Substitutions in a minibinder against a Hyphomonadaceae AIG2-like protein

The surface covered by this 79-residue helical minibinder consisted mostly of loops, together with short helical stretches, and mixed acidic side chains with prolines, leucines and phenylalanines. It belonged to a gamma-glutamylcyclotransferase AIG2-like domain-containing protein from Hyphomonadaceae. All structures and binding effects described here were computer predictions, and none was measured in a laboratory.

Target sequence: MTRPPVEAGDLFVFYGLLKVGAAGQPADLPLGTAGAFGAPCRFRGRMVDLGGFPGVVAGEELCHGIRWEMSDTSIIGPMDDFEDVTDDLATSLYIRTRIPLCDDSGNETGETAWIYLYNKSVEAFPPVADGNWPLDAGKTRK

Starting binder sequence: MEEFVRDLIGNLDRLVRKVEASSSREPLFRIAASAAFKRYEQILNIAENPVIGRAVRQDFLRQLDVLRRRILRLLERAQ

Predicted starting complex, target first:
């Protein structure tokens, strides 16, 4: 299965290591020049701790994210590579798909954003408190 | 946990093979190699979890060391 195409102006929600200021963010990934970070937002899901990075699956908890609007579509390959998104759904660790955004009260804002959803079982992993991955959690990198 | 780490290593190997097969003159080559290095670091941290049996962990660390050396060569090519 080919990965869905993106267009300039597309909205993303980042909830993990791609968030602005996240300790585990790849230094050479030019998120600041390939797009623009926006205001914090929420989305419905279930966030777990995979051992130094988070995953979100379908769920009803009001998780935290940050908006990012893409301007340079050429970065999507490296972004997908970092998130371990592949063309083979059977082996892909994350999938890139769309999700409605919410405000702090849980009401949909009318926005739809690309999100990297975790594509494997979560039964073995602890939940992340309040669906909010801390910026310094990526400090476990070596 | 062992199956999870095994899957992570396999997926990293696939990414490294993809970057190895691409031209170092492509503008996004270094970015992909750097992303691979960050994934390597995350997997290394998880593989050190003591719940993983000693013999299995040693095997994971050997595979990760091979991948580390491959990724460093890609980063050198990107200069």
């Amino acid at each position: 299965m080919t990965r869905p195409p993106v267009e300039a102006g597309d909205l993303f929600v980042f909830y993990g290591l791609l968030k602005v200021g996240a300790a585990g963010q790849p230094a050479d990934l030019p998120l600041g020049t390939a797009g623009a970070f926006g205001a914090p937002c929420r989305f419905r899901g279930r966030m777990v701790d995979l051992g130094g990075f988070p995953g979100v699956v379908a769920g009803e908890e009001l998780c935290h994210g940050i908006r990012w609007e893409m301007s340079d579509t050429s970065i999507i390959g490296p972004m997908d590579d970092f998130e371990d998104v592949t063309d083979d759904l059977a082996t892909s660790l994350y999938i890139r798909t769309r999700i409605p955004l919410c405000d702090d009260s849980g009401n949909e804002t009318g926005e739809t954003a690309w999100i990297y959803l975790y594509n494997k079982s979560v039964e073995a992993f602890p939940p992340v408190a309040d669906g909010n991955w801390p910026l310094d959690a990526g400090k476990t990198r070596k | 946990m062992e199956e999870f780490v095994r899957d992570l290593i396999g997926n990293l190997d696939r990414l490294v093979r993809k970057v190895e097969a691409s031209s170092s003159r492509e503008p996004l080559f270094r970015i992909a190699a750097s992303a691979a290095f960050k994934r390597y670091e995350q997997i290394l941290n998880i593989a050190e979890n003591p719940v993983i049996g000693r013999a299995v962990r040693q095997d994971f660390l050997r595979q990760l060391d091979v991948l580390r050396r491959r990724i460093l060569r890609l980063l050198e090519r990107a200069q």

Each candidate carried a single substitution in the binder, made in the best design so far and compared with it.

D7F ranked far higher than the starting design and was kept. The aspartate in the binder's first helix had no stable partner, whereas the phenylalanine lay against target T91, L93 and K120. Binder F4 also reached target L93, and binder R14 reached target T91. The gain may have come from covering nonpolar surface, from removing a negative charge near target D84, or both.

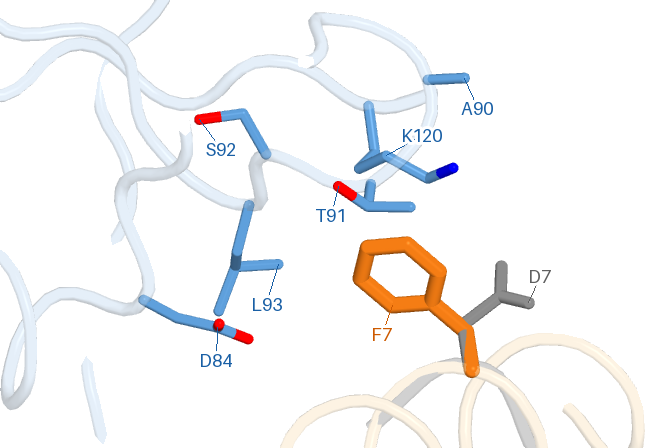
D7F beside target T91, L93 and K120, with the old side chain gray, the new one orange and target residues blue. Dashes in these pictures mark polar contacts in a single prediction; some don't hold up in repeat predictions, and the text doesn't count them.

I46F ranked far lower and was dropped. The isoleucine, in the binder's second helix, had rested against target G51 and F53, but the phenylalanine candidate could not be placed reliably on the target. The ring was probably too large to sit so close to this loop.

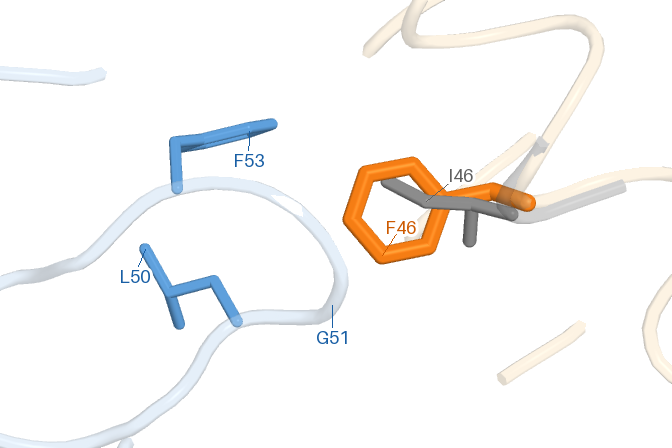
I46F with target L50, G51 and F53.

With I46V the design ranked higher, and it became the best design so far. Valine kept the contacts with target G51 and F53. Binder N45 gained a hydrogen bond to the backbone of target G51, while binder Q42 and M1 met target L17 and F125, respectively. A smaller side chain may have let the helix settle closer.

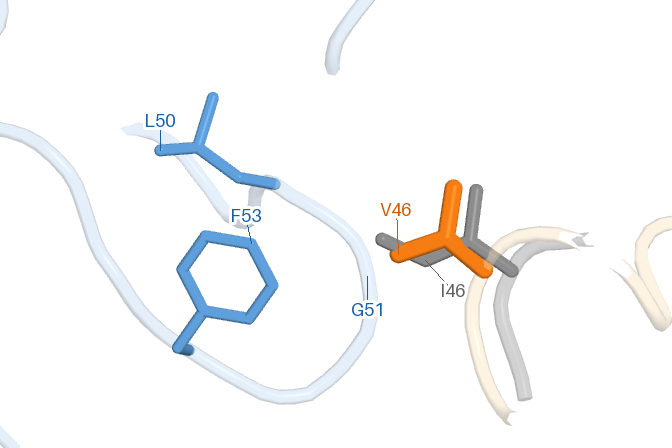
I46V with target L50, G51 and F53.

The R39Y candidate ranked far lower. Arginine had formed a salt bridge with target D84, hydrogen-bonded to the backbone of target D81 and leaned on target F82. Tyrosine gave no dependable binding arrangement, plausibly because a rigid, neutral ring could not replace a flexible, positive side chain at this acidic patch.

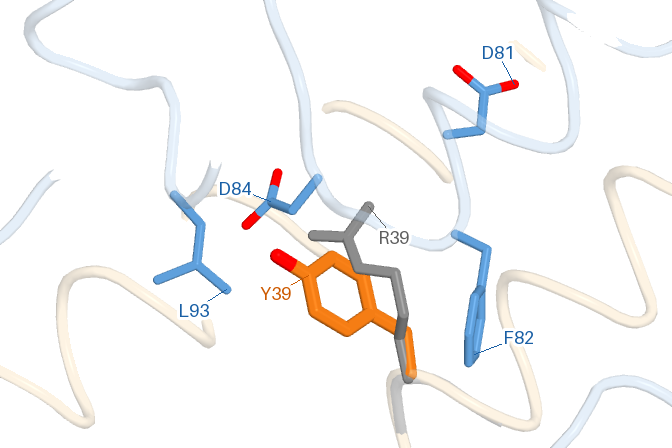
R39Y laid onto the earlier design's pose, with target D81, F82 and D84.

F7W ranked far lower, so phenylalanine stayed. Tryptophan touched the same target residues, T91, L93 and K120, and added S92. The contacts did not explain the fall, although the larger ring may have fitted awkwardly.

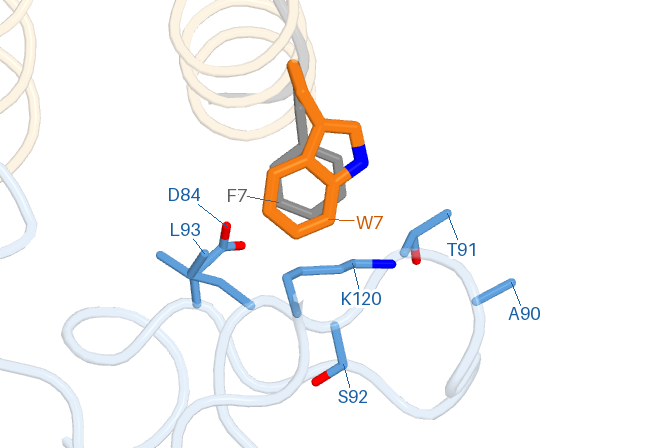
F7W with target T91, S92, L93 and K120.

F4Y lowered the ranking. The phenylalanine in the binder's first helix had touched target L93 and F125, of which tyrosine kept only F125, and binder Q42 lost target L17. The added hydroxyl was perhaps unwelcome on this largely nonpolar patch.

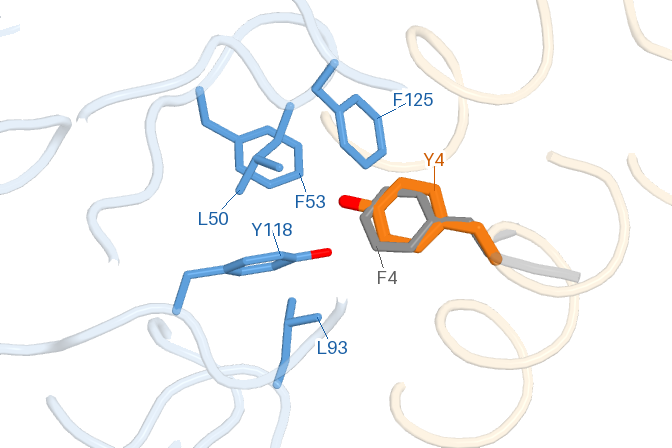
F4Y with target L93, Y118 and F125.

For F4M the ranking was far lower. Where phenylalanine had sat against target L93 and F125, methionine left the binder's placement uncertain. Being nonpolar was apparently not enough here, and the flat, rigid shape of the ring may have mattered too.

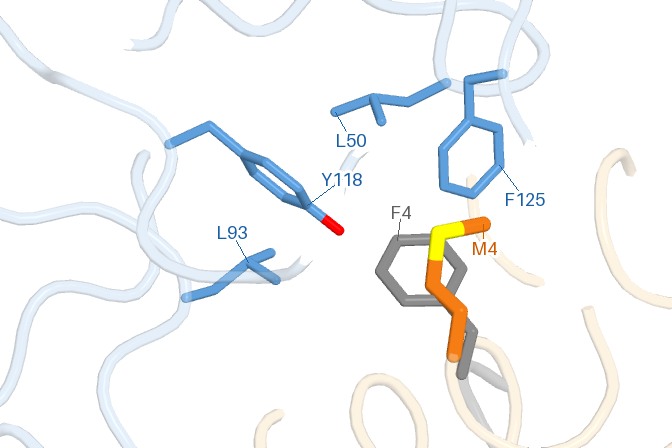
F4M with target L50, L93, Y118 and F125.

I31N ranked far lower. Isoleucine, in the binder's second helix, had nestled among target L29, P30 and P78, and asparagine exchanged these contacts for a hydrogen bond to the backbone of target D28. Binder R30, A35 and K38 also lost contact with target D28, F82 and Q25, respectively. The polar bond seemed a poor trade for nonpolar burial.

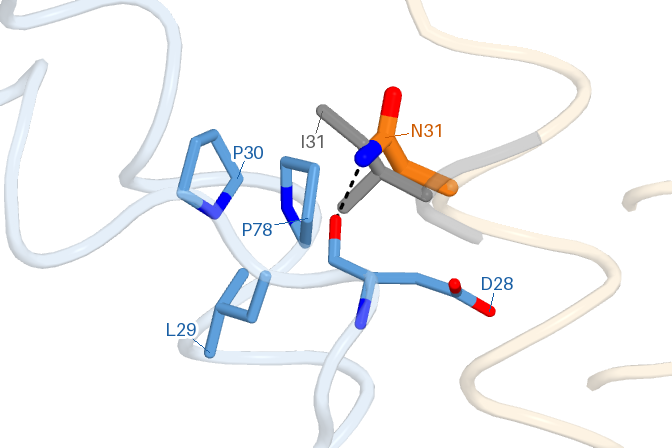
I31N with target D28, L29, P30 and P78.

N45L ranked about the same and was not kept. Leucine gave up the asparagine's hydrogen bond to the backbone of target G51 and touched target G138 instead. Either the changes offset each other or neither mattered much.

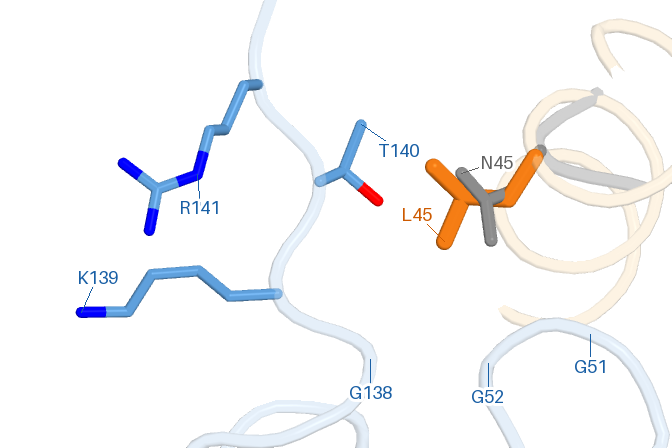
N45L with target G51, G138 and R141.

F7Q left the ranking essentially unchanged, and phenylalanine was retained. Glutamine only grazed target A90 and K120, where the ring had covered T91, L93 and K120, and binder F4 lost target L93. That this cost so little suggested that D7F had owed much of its gain to removing the aspartate.

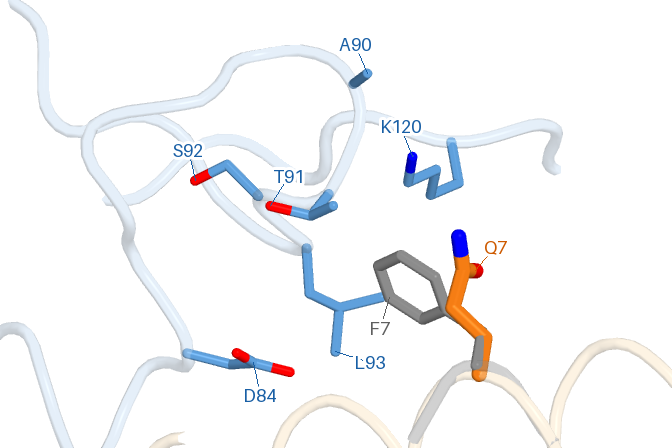
F7Q with target A90, T91, L93 and K120.

K38Y ranked higher and was carried forward. Like the lysine in the middle of the binder's second helix, tyrosine touched target Q25, P26 and F82, but it also reached G24 and hydrogen-bonded to the backbone of A27. Its ring likely suited the proline and phenylalanine, while its hydroxyl offered a partner for exposed loop backbone.

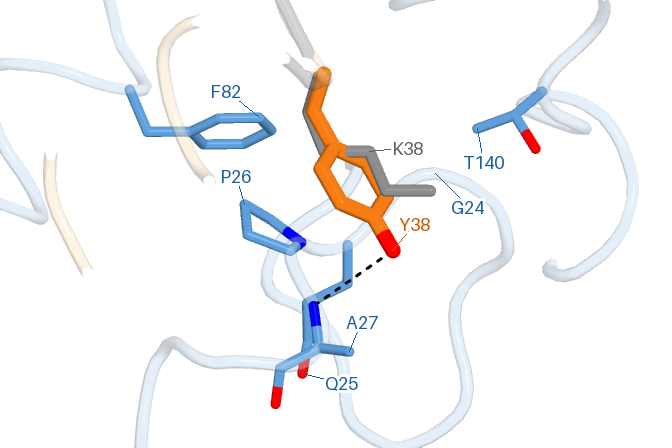
K38Y with target G24, Q25, P26, A27 and F82.

The L15F candidate ranked higher and became the best design so far. Both leucine and phenylalanine lay against target D81 from the binder's first helix. The ring may have covered that surface more fully, but no new contact accounted for the gain.

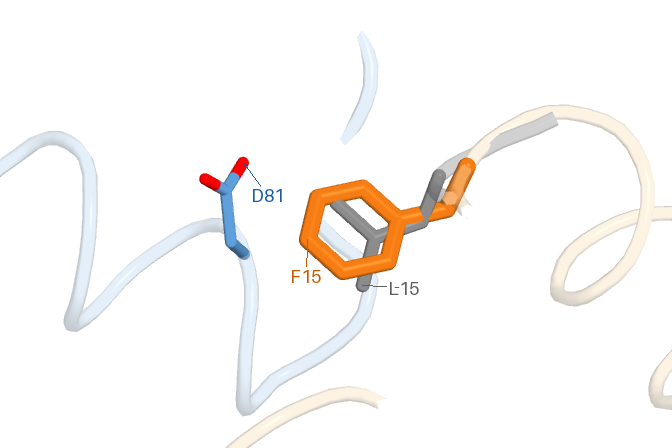
L15F with target D81.

R54E made no real difference to the ranking and was set aside. Neither arginine nor glutamate at this position in the binder's third helix had a lasting contact with the target, which probably explained why reversing the charge was tolerated.

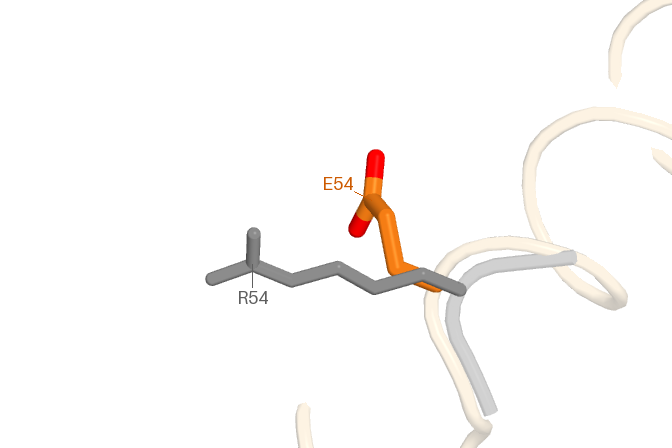
R54E, with no target residue near enough to be drawn.

L44W ranked about level with the best design so far and was not adopted. Tryptophan met target R141 just as leucine had, and binder Q42 picked up target L17. Aromatic rings can pair well with arginine, but no advantage was predicted here.

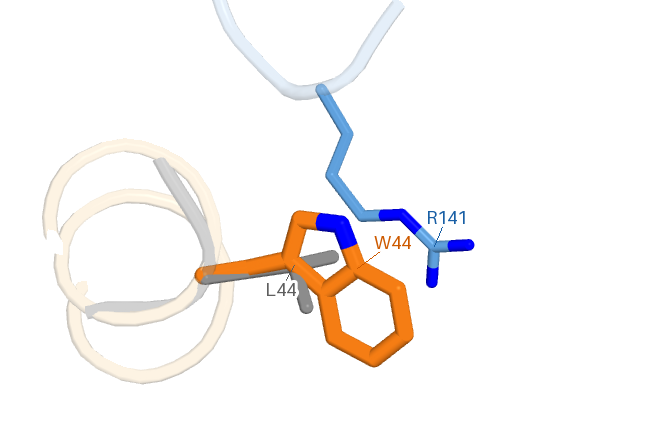
L44W with target R141.

With F37E the ranking held steady, and the substitution was left out. Neither side chain at this second-helix position engaged the target consistently. Nearby, binder A35 gained target D81, binder Y38 exchanged target G24 and Q25 for L17, and binder I31 lost target D28, apparently with little net effect.

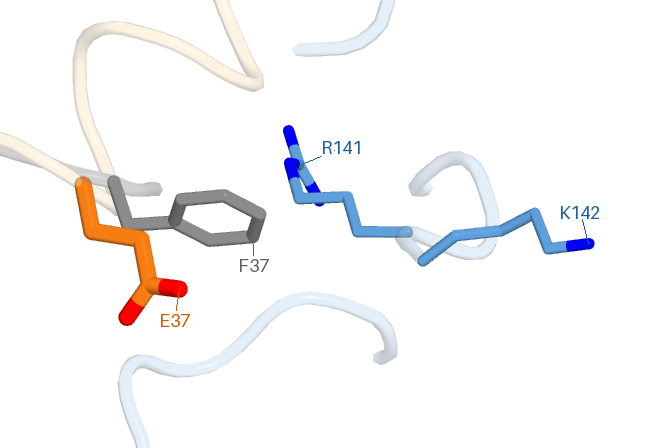
F37E with target R141 and K142.

F4I ranked lower. By this stage the phenylalanine contacted target L93, Y118, K120 and F125, whereas isoleucine reached only K120, and binder E41 lost target T140. The shorter, branched side chain seemed unable to span the patch.

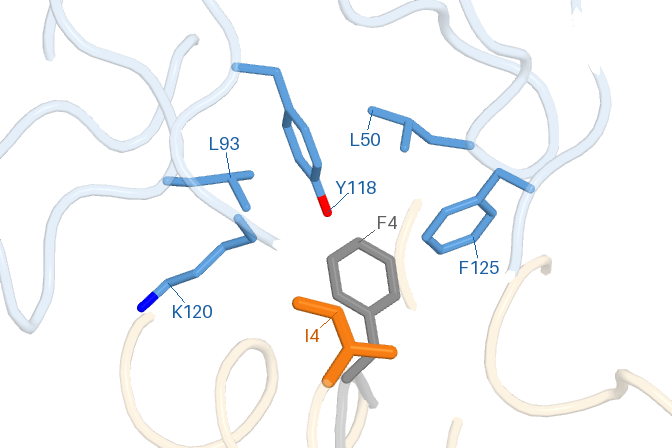
F4I with target L93, Y118, K120 and F125.

A35T moved the design higher in the ranking and was kept. Alanine, in the binder's second helix, had touched target F82, and threonine touched both D81 and F82. Binder N45 gained a hydrogen bond to target R141, while binder I31 and E41 lost target D28 and T140, respectively. The modestly larger side chain may have filled spare room against the target's helix.

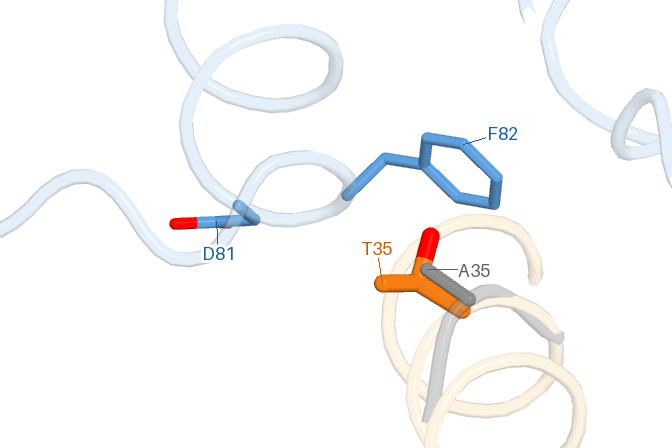
A35T with target D81 and F82.

R39H ranked lower, leaving arginine in place. Histidine hydrogen-bonded to the backbone of target D81 and F82 and still touched D84, but the salt bridge was gone. Binder Y38 also lost target G24 and Q25, and binder E41 lost target R141. Together with R39Y, this pointed to a preference for a long, positively charged side chain.

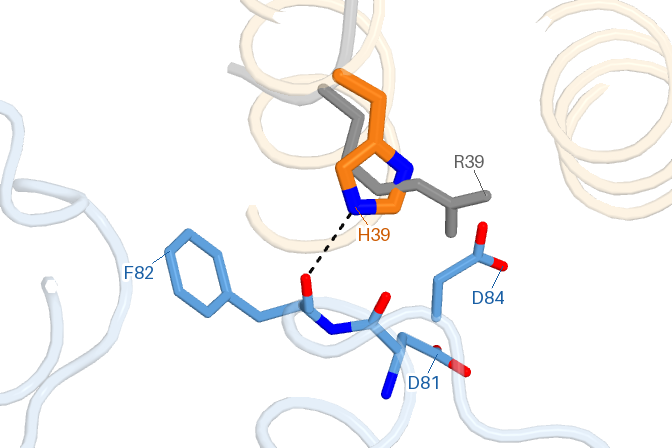
R39H with target D81, F82 and D84.

The F7N candidate ranked lower and was dropped. Asparagine replaced the ring's contacts with target T91, L93 and K120 by a hydrogen bond to the T91 backbone. Binder N45 and V46 regained target G51, but binder F4 lost target K120, and binder E41 and N45 lost interactions with target R141. Since glutamine had been tolerated in an earlier design, polarity alone was an unlikely cause, and the shorter side chain or the intervening substitutions may have mattered.

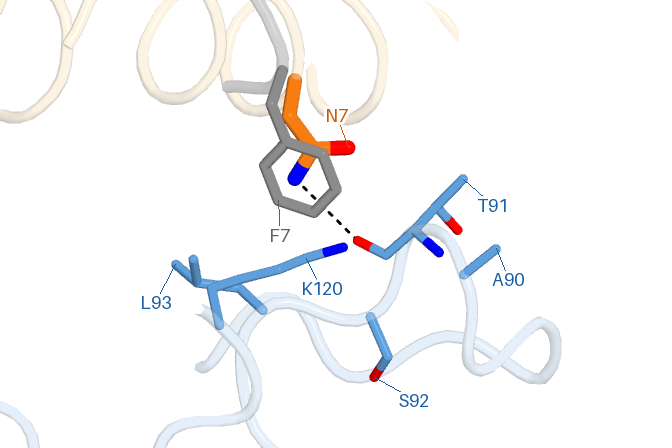
F7N with target T91, L93 and K120.

The best design overall carried D7F/L15F/A35T/K38Y/I46V. It ranked far higher than the start, and its interface was predicted with confidence.

Final binder sequence: MEEFVRFLIGNLDRFVRKVEASSSREPLFRIAASTAFYRYEQILNVAENPVIGRAVRQDFLRQLDVLRRRILRLLERAQ

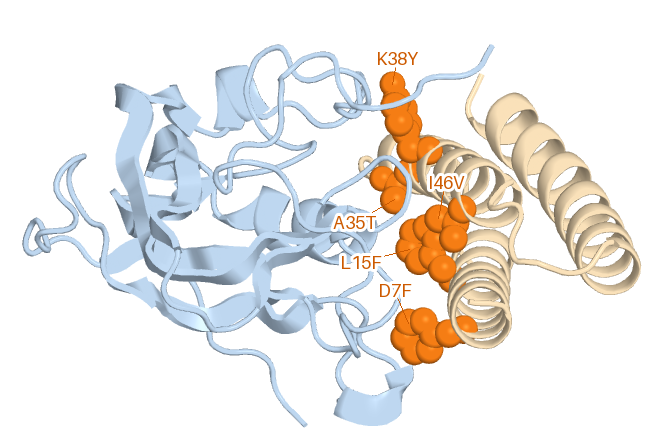
The whole final complex, with the target pale blue, the binder pale orange and the side chains that differ from the start as orange spheres.

The predictions favored an interface carried by the binder's first two helices. On the first, they preferred phenylalanine at position 4, against target L93, Y118, K120 and F125, and at position 15, beside target D81. Binder position 7 did well with phenylalanine, though glutamine ranked similarly. On the second helix, they favored nonpolar isoleucine at 31 against target P78, threonine at 35 against target D81 and F82, tyrosine at 38 along the target's G24 to A27 loop, arginine at 39 paired with target D84, and a small valine at 46 next to target F53.

The choices predicted to weaken binding were tyrosine, methionine or isoleucine at binder position 4, aspartate, asparagine or tryptophan at 7, asparagine at 31, tyrosine or histidine at 39, and a bulky ring at 46. The substitutions tried at binder positions 37, 44, 45 and 54 made little difference.